The starting design is a nanobody that sits against the strands and neighbouring loops of a reductase C-terminal domain-containing protein from Alphaproteobacteria. Every structure and outcome here is a computed prediction rather than a measurement.

Target sequence: MQSSYKPYPWFWSDQFDVKLQIAGLNNGYDQTLVRKGAREGGQSVWYFKKGTLIAVDAMNDATSYLIASRLIRNKVSPSAEIVVDSNYNLKSLLN

Starting nanobody: QVQLQESGGGLVQAGGSLRLSCAASGRTFSTRVMGWFRKAPGKEREFVAAIILPFDTTYYADSVKGRFAFSRDNAKNTVYLQMNSLKPEDTAVYYCVAAFGAKYSLRYPEAFDYWGQGTQVTVSS

Backbone model:
Amino acid sequence: MQSSYKPYPWFWSDQFDVKLQIAGLNNGYDQTLVRKGAREGGQSVWYFKKGTLIAVDAMNDATSYLIASRLIRNKVSPSAEIVVDSNYNLKSLLN
Amino acid sequence: QVQLQESGGGLVQAGGSLRLSCAASGRTFSTRVMGWFRKAPGKEREFVAAIILPFDTTYYADSVKGRFAFSRDNAKNTVYLQMNSLKPEDTAVYYCVAAFGAKYSLRYPEAFDYWGQGTQVTVSS
Repeated sequence: MQSSYKPYPWFWSDQFDVKLQIAGLNNGYDQTLVRKGAREGGQSVWYFKKGTLIAVDAMNDATSYLIASRLIRNKVSPSAEIVVDSNYNLKSLLN
Repeated sequence: QVQLQESGGGLVQAGGSLRLSCAASGRTFSTRVMGWFRKAPGKEREFVAAIILPFDTTYYADSVKGRFAFSRDNAKNTVYLQMNSLKPEDTAVYYCVAAFGAKYSLRYPEAFDYWGQGTQVTVSS
């Protein structure tokens, strides 16, 4: 009976739903690399400190977030060549 | 934590301009979203603008699109809201807001973890 609740007629048409997922802490980074995601509009920023992967910000790119979270936890730091190659299968680094 | 200090508010005639500033201090490198909300008397807090810092992606409420512009000065950990072509209906207290991440629509106050004290903007006819 009370399933039709629309308390806010404002702003809904503007699509401000942004999913920003953050893995790790980027304090002290000395290099960033941008990687395009598989979906349109998806992307990630990968933060390195002296060659070590320390953080990743993923906007609308849950796959990169999940993989990066695992890489950081396992202390695996992919090369810059791998990160910027959007065709490289990042899941292969989890083995 | 992050602390936000707004400045630049004041009284201005309709059609005029103001530039609001928000200086961030504390653990500012962890902040990923910054923005502005406003509160007019008798109204709920209204989303004005936001920026997703790592990607420089900006969003504006329809009521301010084309008149307000977001910018930042990374050296000073400061963001700005340039407000042009001001109208009496823009009269409000403007709050700088910030968030570690984004898990709600940016239009909702609940999306933001940190709030400044606010700065009054008054636009007279």

Numbering runs sequentially along each chain, without an antibody scheme. In the binder's CDR1, Arg32 forms a salt bridge with target Asp57, and Phe29 meets target Asn26 and Asn27. In CDR2, Phe55 covers target Gln43, Ser44, Val45, Asp57 and Met59, while Tyr59 rests against target Phe16 and Val18. In CDR3, Ala102 and Leu106 make backbone hydrogen bonds with target Leu20 and Phe16, respectively, and Arg107 pairs with target Asp14.

## Step 1: Lys103 and Phe112

Can the variant with K103D and F112Y out-bind the starting design? No, it is predicted to fall short. Neither CDR3 residue has a steady hold on the target beforehand, and the variant cannot be placed with confidence, so the contacts offer no explanation.

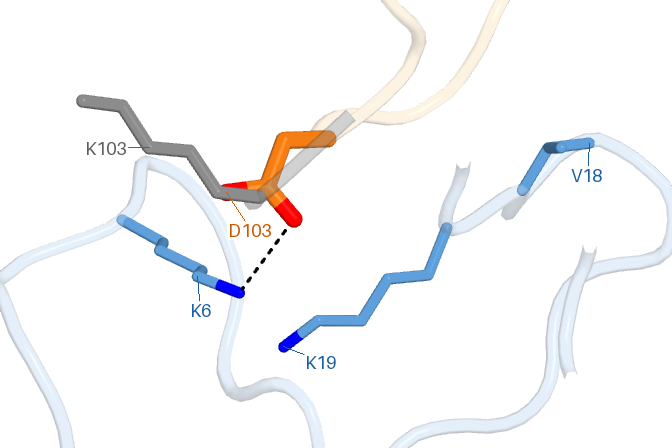
K103D near target Lys6, Val18 and Lys19, with the old side chain gray, the new one orange and the target's residues blue. Throughout, dashed lines are the polar contacts of just the one model drawn; the discussion ignores those that don't recur across predictions.

## Step 2: Val33 and Tyr104

Do V33I and Y104G help or harm predicted binding? They help, and both carry forward. The longer Ile33 reaches target Leu20, which valine does not. Tyr104 only grazes target Val18, whereas Gly104 makes a backbone hydrogen bond with it, perhaps because losing the ring lets CDR3 lie closer to the strand. The pair wins even though the binder's Tyr108 leaves target Tyr8.

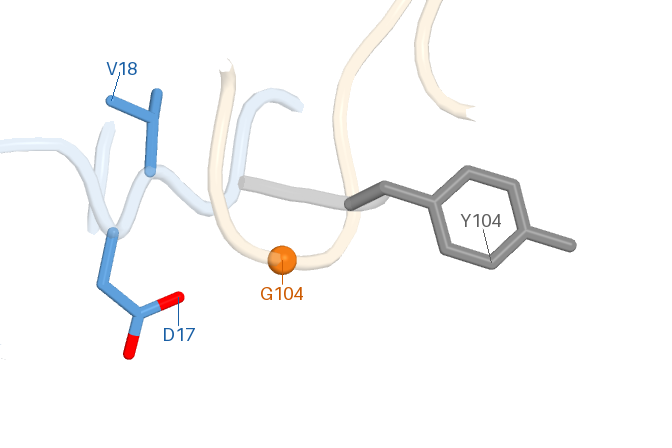
Y104G beside target Asp17 and Val18.

## Step 3: Tyr59 and Phe100

If Y59Q and F100S were the only differences from the best design so far, would binding stay the same? No, it is predicted to drop sharply. The binder's Tyr59 spans target Gln15, Phe16 and Val18, but glutamine keeps only Phe16. Ser100, like the phenylalanine before it, hardly meets the target. The backbone bonds from the binder's Ala102 and Gly104 also vanish, suggesting that CDR3 loosens from the strand.

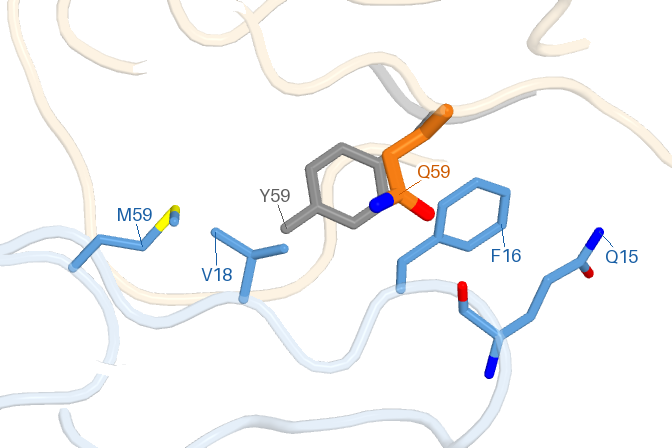
Y59Q with target Gln15, Phe16, Val18 and Met59.

## Step 4: Arg32, Thr57 and Lys103

Is the variant with R32K, T57K and K103D a stronger binder? Yes, it is predicted to be stronger, and all three substitutions are kept. Lys32 preserves the salt bridge to target Asp57, while the binder's Lys57 finds no steady partner. Asp103 settles against target Lys19, plausibly a better neighbour for an acid than for another lysine, and the binder's Ser105 gains a backbone hydrogen bond to target Asp17. K103D also appears in the losing step 1, so its company seems to matter.

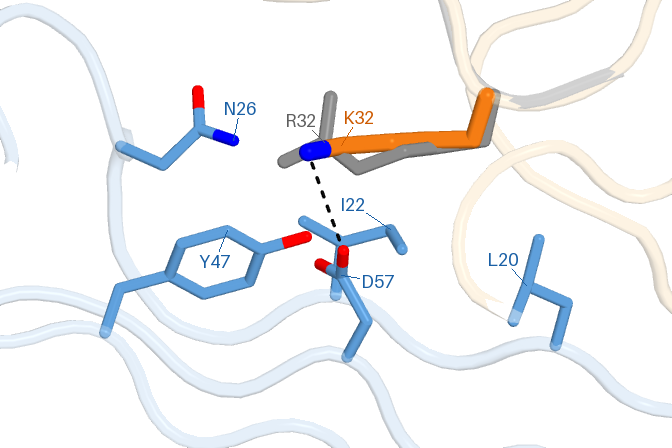
R32K among target Leu20, Ile22, Tyr47 and Asp57.

## Step 5: Phe55, Tyr59 and Ser105

Should F55N, Y59W and S105R go into affinity maturation? No, together they seem to undermine predicted binding badly. The model finds no reliable placement. Three working side chains change at once: the broad Phe55 ring, Tyr59 against target Phe16 and Val18, and Ser105, which bonds to target Asp14 and Asp17. Any of them could be responsible.

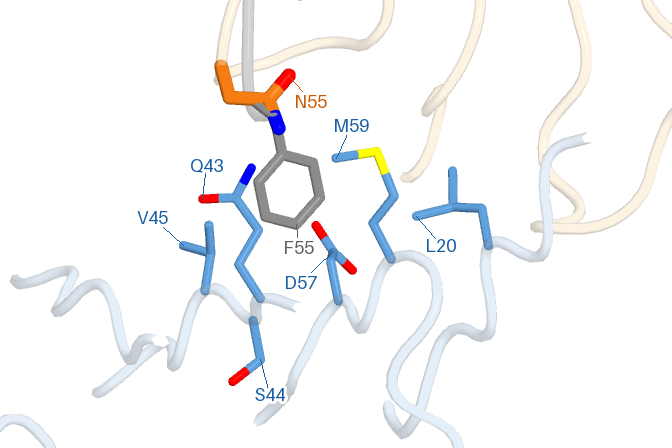
F55N, laid onto the earlier design's pose, near target Gln43, Ser44, Val45 and Met59.

## Step 6: Pro54, Tyr59, Asp103 and Leu106

With P54I, Y59F, D103Y and L106Y, does the binder become less sticky? Yes, much less in the prediction. Phe59 keeps the tyrosine's contacts, but the pose shifts and Ile54 trades target Asp57 for Val45. Tyr103 leaves target Lys19 for Tyr8, and Tyr106 moves to target Trp12, giving up the backbone bond to target Phe16. The two new rings may be too bulky for this stretch of CDR3.

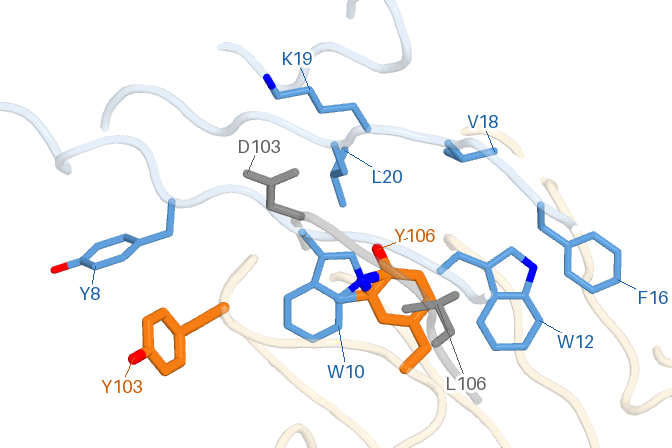
L106Y and D103Y with target Tyr8, Trp12, Phe16, Val18 and Lys19.

## Step 7: Phe29, Tyr59 and Ser105

Can the variant with F29L, Y59L and S105T out-bind the best design so far? No, the model puts it behind. Leu29 only brushes target Asn27, where phenylalanine rests firmly, and Leu59 keeps target Phe16 but loses Val18. Thr105 still has a hydroxyl yet makes neither of serine's hydrogen bonds, possibly because its extra methyl crowds the site.

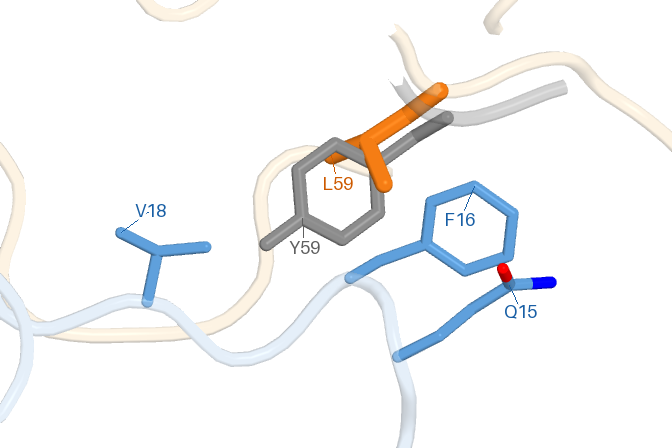
Y59L beside target Gln15, Phe16 and Val18.

## Step 8: Phe100 and Leu106

Do F100L and L106F help or harm? They do great harm to predicted binding. Leu100 retains little of phenylalanine's contact with target Ile22. Phe106 touches target Phe16 but loses both the backbone bond to it and the contact with target Val18, and the binder's Ser105 loses its bond to target Asp17. A greasy side chain alone is apparently not enough at 106.

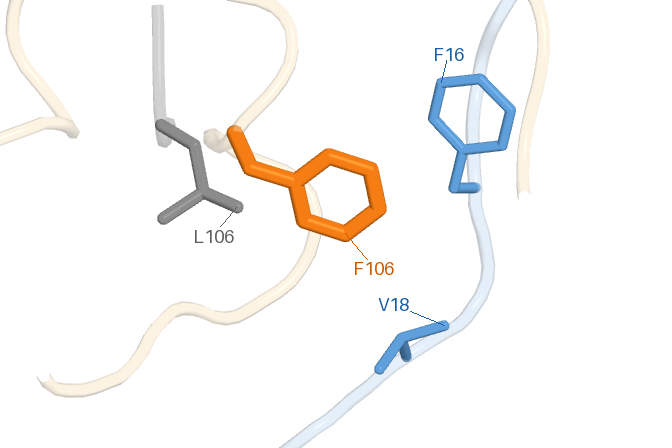
L106F next to target Phe16 and Val18.

## Step 9: Ala102, Asp103 and Gly104

Would binding stay the same with A102V, D103K and G104Y? No, it is expected to decrease. Val102 keeps the backbone bond to target Leu20 but loses target Val18. The other two restore starting residues: Lys103 merely skims target Lys19, and Tyr104 turns to target Tyr8, forfeiting the backbone bond to target Val18. Small residues seem to suit this close approach.

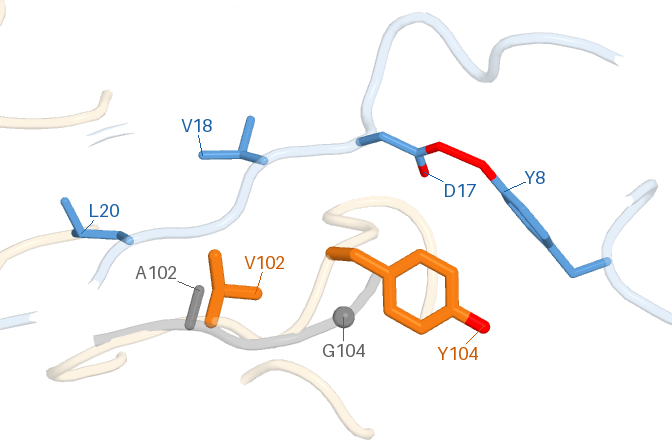
G104Y and A102V with target Tyr8, Asp17, Val18 and Leu20.

## Step 10: Lys32 and Gly101

Is the variant with K32M and G101L a stronger binder? No, it is predicted to be far weaker. Methionine resembles lysine in shape but has no charge, and both the salt bridge to target Asp57 and the contact with target Ile22 disappear. Leu101, like glycine, scarcely reaches target Leu20. The lost charge pair is the likelier cause.

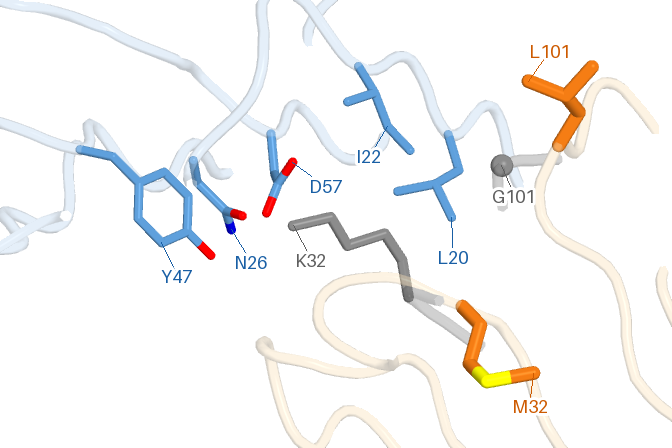
K32M and G101L near target Leu20, Ile22 and Asp57.

## Step 11: Lys32, Asp103 and Leu106

Do K32R, D103N and L106S belong in affinity maturation? No, they appear to weaken predicted binding greatly. Arg32 keeps the salt bridge to target Asp57, which points suspicion at CDR3. Asn103 leaves target Lys19, and Ser106 bonds to target Ser13 in place of the Phe16 backbone. The pose shifts, and the binder's Ile33 and Ile52 both lose target Leu20.

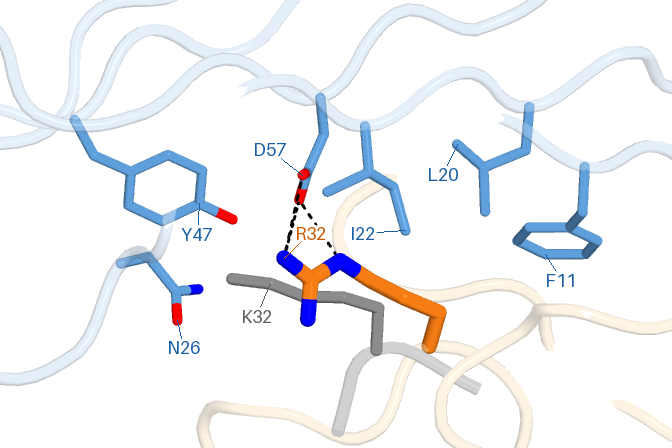
K32R with target Phe11, Leu20, Ile22 and Asp57.

## Step 12: Arg27, Lys32 and Ser105

Do R27N, K32I and S105N make the binder less sticky? Yes, the modelled loss is large. The binder's position 27 has no lasting contact either way. Ile32 lies against target Leu20 and Ile22 but cannot pair with target Asp57, and Asn105 bonds to target Asp17 but drops Asp14. Hydrophobic contact at 32 seems a poor replacement for charge.

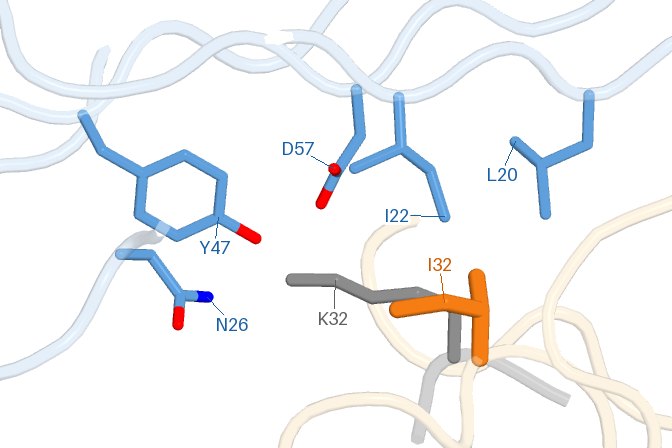
K32I among target Leu20, Ile22 and Asp57.

## Step 13: Thr31, Asp56, Gly101 and Phe112

Can the variant with T31I, D56G, G101S and F112Y out-bind the best design so far? Yes, it is predicted to, and all four carry forward. Positions 31, 56 and 112 have no steady target contact before or after. Ser101 adds only a light touch on target Ile22, while the binder's Phe100 loosens from that residue. The contacts do not explain the gain.

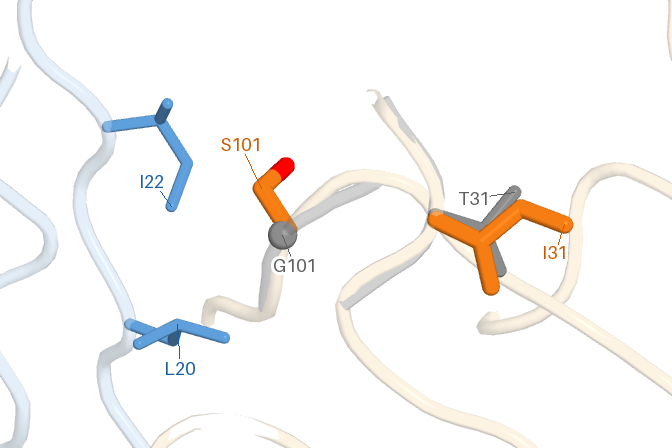
G101S and T31I, with target Leu20 and Ile22.

## Step 14: Ile52, Phe55, Ser101 and Ser105

Do I52M, F55G, S101D and S105R help or harm? They harm predicted binding severely, leaving no trustworthy pose. Glycine removes the ring that covers target Val45 and Met59, methionine replaces the isoleucine against target Leu20 and Met59, and aspartate puts a charge near greasy target Leu20 and Ile22. As in step 5, Phe55 and Ser105 change together, so their effects cannot be separated.

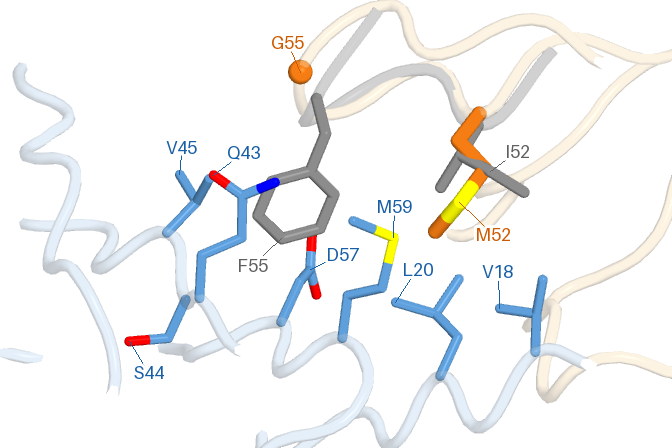
F55G and I52M, laid onto the earlier design's pose, with target Leu20, Val45 and Met59.

## Step 15: Phe100, Pro109 and Glu110

If only F100L, P109E and E110S changed, would binding stay the same? No, it is predicted to increase, and all three are kept. Leu100 just grazes target Ile22, as phenylalanine does, and positions 109 and 110 have no steady partners before or after, so contacts give no reason. Seeing F100L tolerated here makes L106F the likelier problem in step 8.

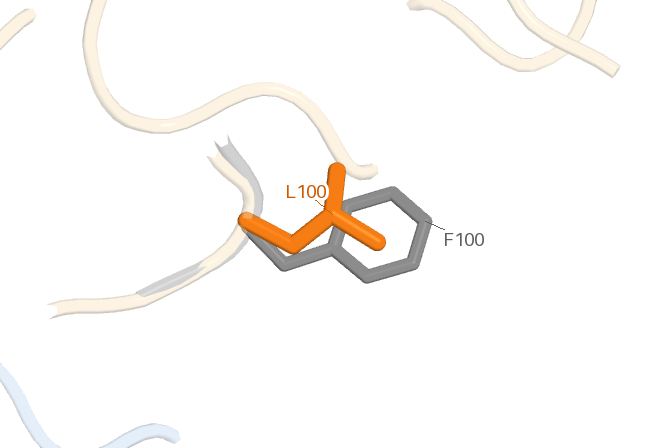
F100L, with no target residue close enough to be drawn.

## Step 16: Ile52, Gly104 and Ser105

Is the variant with I52A, G104D and S105E a stronger binder? No, the prediction is far weaker, with no dependable placement. Alanine shortens the side chain that reaches target Met59. The two new acids replace small, hydrogen-bonded residues near target Asp14 and Asp17, where like charges would probably repel.

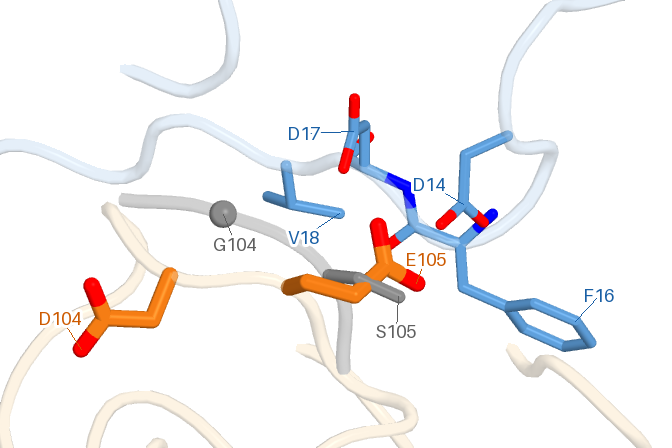
S105E and G104D, laid onto the earlier design's pose, beside target Asp14, Phe16, Asp17 and Val18.

## Step 17: Leu100, Asp103 and Leu106

Should L100M, D103N and L106Q enter affinity maturation? No, they look very damaging to predicted binding. Positions 100 and 103 make only faint contacts before and after, but Gln106 loses leucine's whole grip on target Phe16 and Val18. The pose shifts and the binder's Gly104 loses its backbone bond, suggesting that Leu106 helps keep CDR3 aligned.

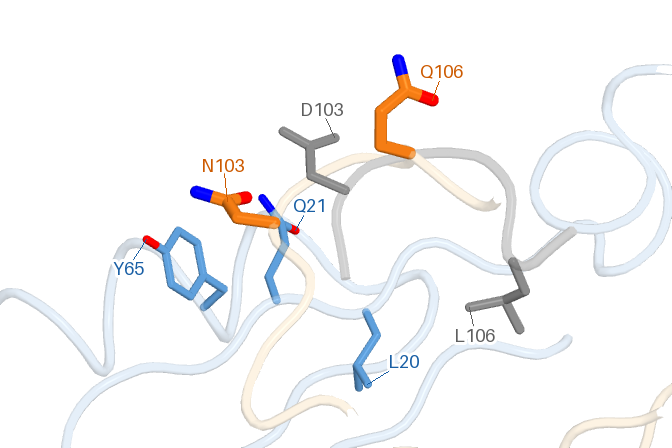
L106Q and D103N, with the old binder laid onto the new pose, near target Leu20, Gln21 and Tyr65.

## Step 18: Phe29, Ser105 and Arg107

With F29W, S105Q and R107Y, does the binder become less sticky? Yes, according to the model. Trp29 keeps the contact with target Asn27. Gln105 exchanges serine's bonds for one to the backbone of target Ser13, and Tyr107 adds contact with target Trp12 but gives up the salt bridge. Target Asp14 thus loses both partners, a plausible cost.

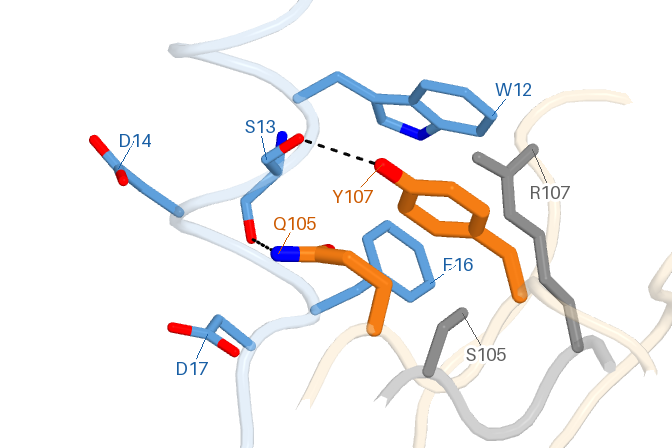
S105Q and R107Y with target Trp12, Ser13, Asp14, Phe16 and Asp17.

## Step 19: Tyr59 and Arg107

Can the variant with Y59W and R107Y out-bind the best design so far? No, it falls short in the prediction. Trp59 gains a hydrogen bond to the backbone of target Gln15 but loses target Val18, and Tyr107 again lacks the salt bridge to target Asp14. Both still touch target Phe16, which apparently does not make up for those losses.

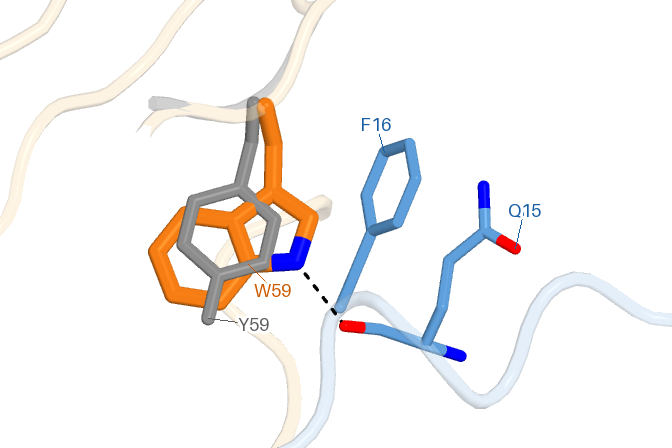
Y59W, with the old binder laid onto the new pose, beside target Gln15 and Phe16.

## What this target wants

The best design overall comes from step 15 and combines the substitutions of steps 2, 4, 13 and 15. It is predicted to bind far better than the start, with a confidently modelled interface.

Final nanobody: QVQLQESGGGLVQAGGSLRLSCAASGRTFSIKIMGWFRKAPGKEREFVAAIILPFGKTYYADSVKGRFAFSRDNAKNTVYLQMNSLKPEDTAVYYCVAALSADGSLRYESAYDYWGQGTQVTVSS

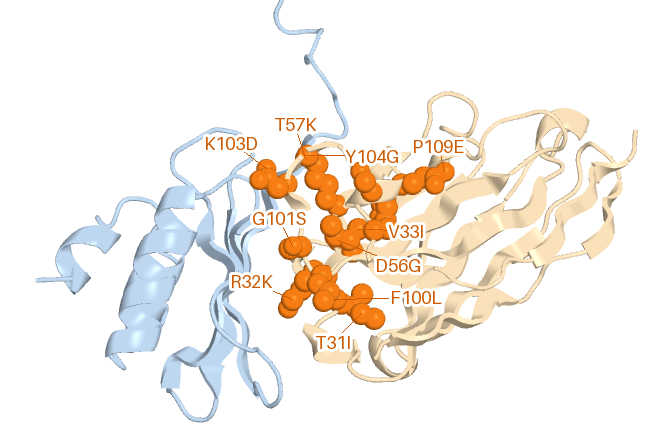
The final complex, with the target pale blue, the binder pale orange and the side chains that differ from the start as orange spheres.

Every step changes several residues, so preferences at single positions are inferences. The predictions favor a CDR3 lying close along the target, with Ala102, Gly104 and Leu106 bonded to the backbones of target Leu20, Val18 and Phe16. They favor small residues at 102 and 104 and leucine at 106, where every replacement tried loses that bond. Ser105 and Arg107 suit the acidic patch of target Asp14 and Asp17, and aspartate appears acceptable at 103, near target Lys19.

Outside CDR3, they favor a positive charge at 32 for target Asp57, and isoleucines at 33 and 52 for target Leu20 and Met59. The binder's rings complete the interface: Phe55 over target Val45 and Met59, Tyr59 against target Phe16 and Val18, framework Phe47 on target Phe16, and Phe29 on target Asn27.

The predictions disfavor an uncharged residue at 32 or 107, loss of the ring at 55 or 59, bulk or acid at 104 and 105, and aromatic or polar replacements for Leu106.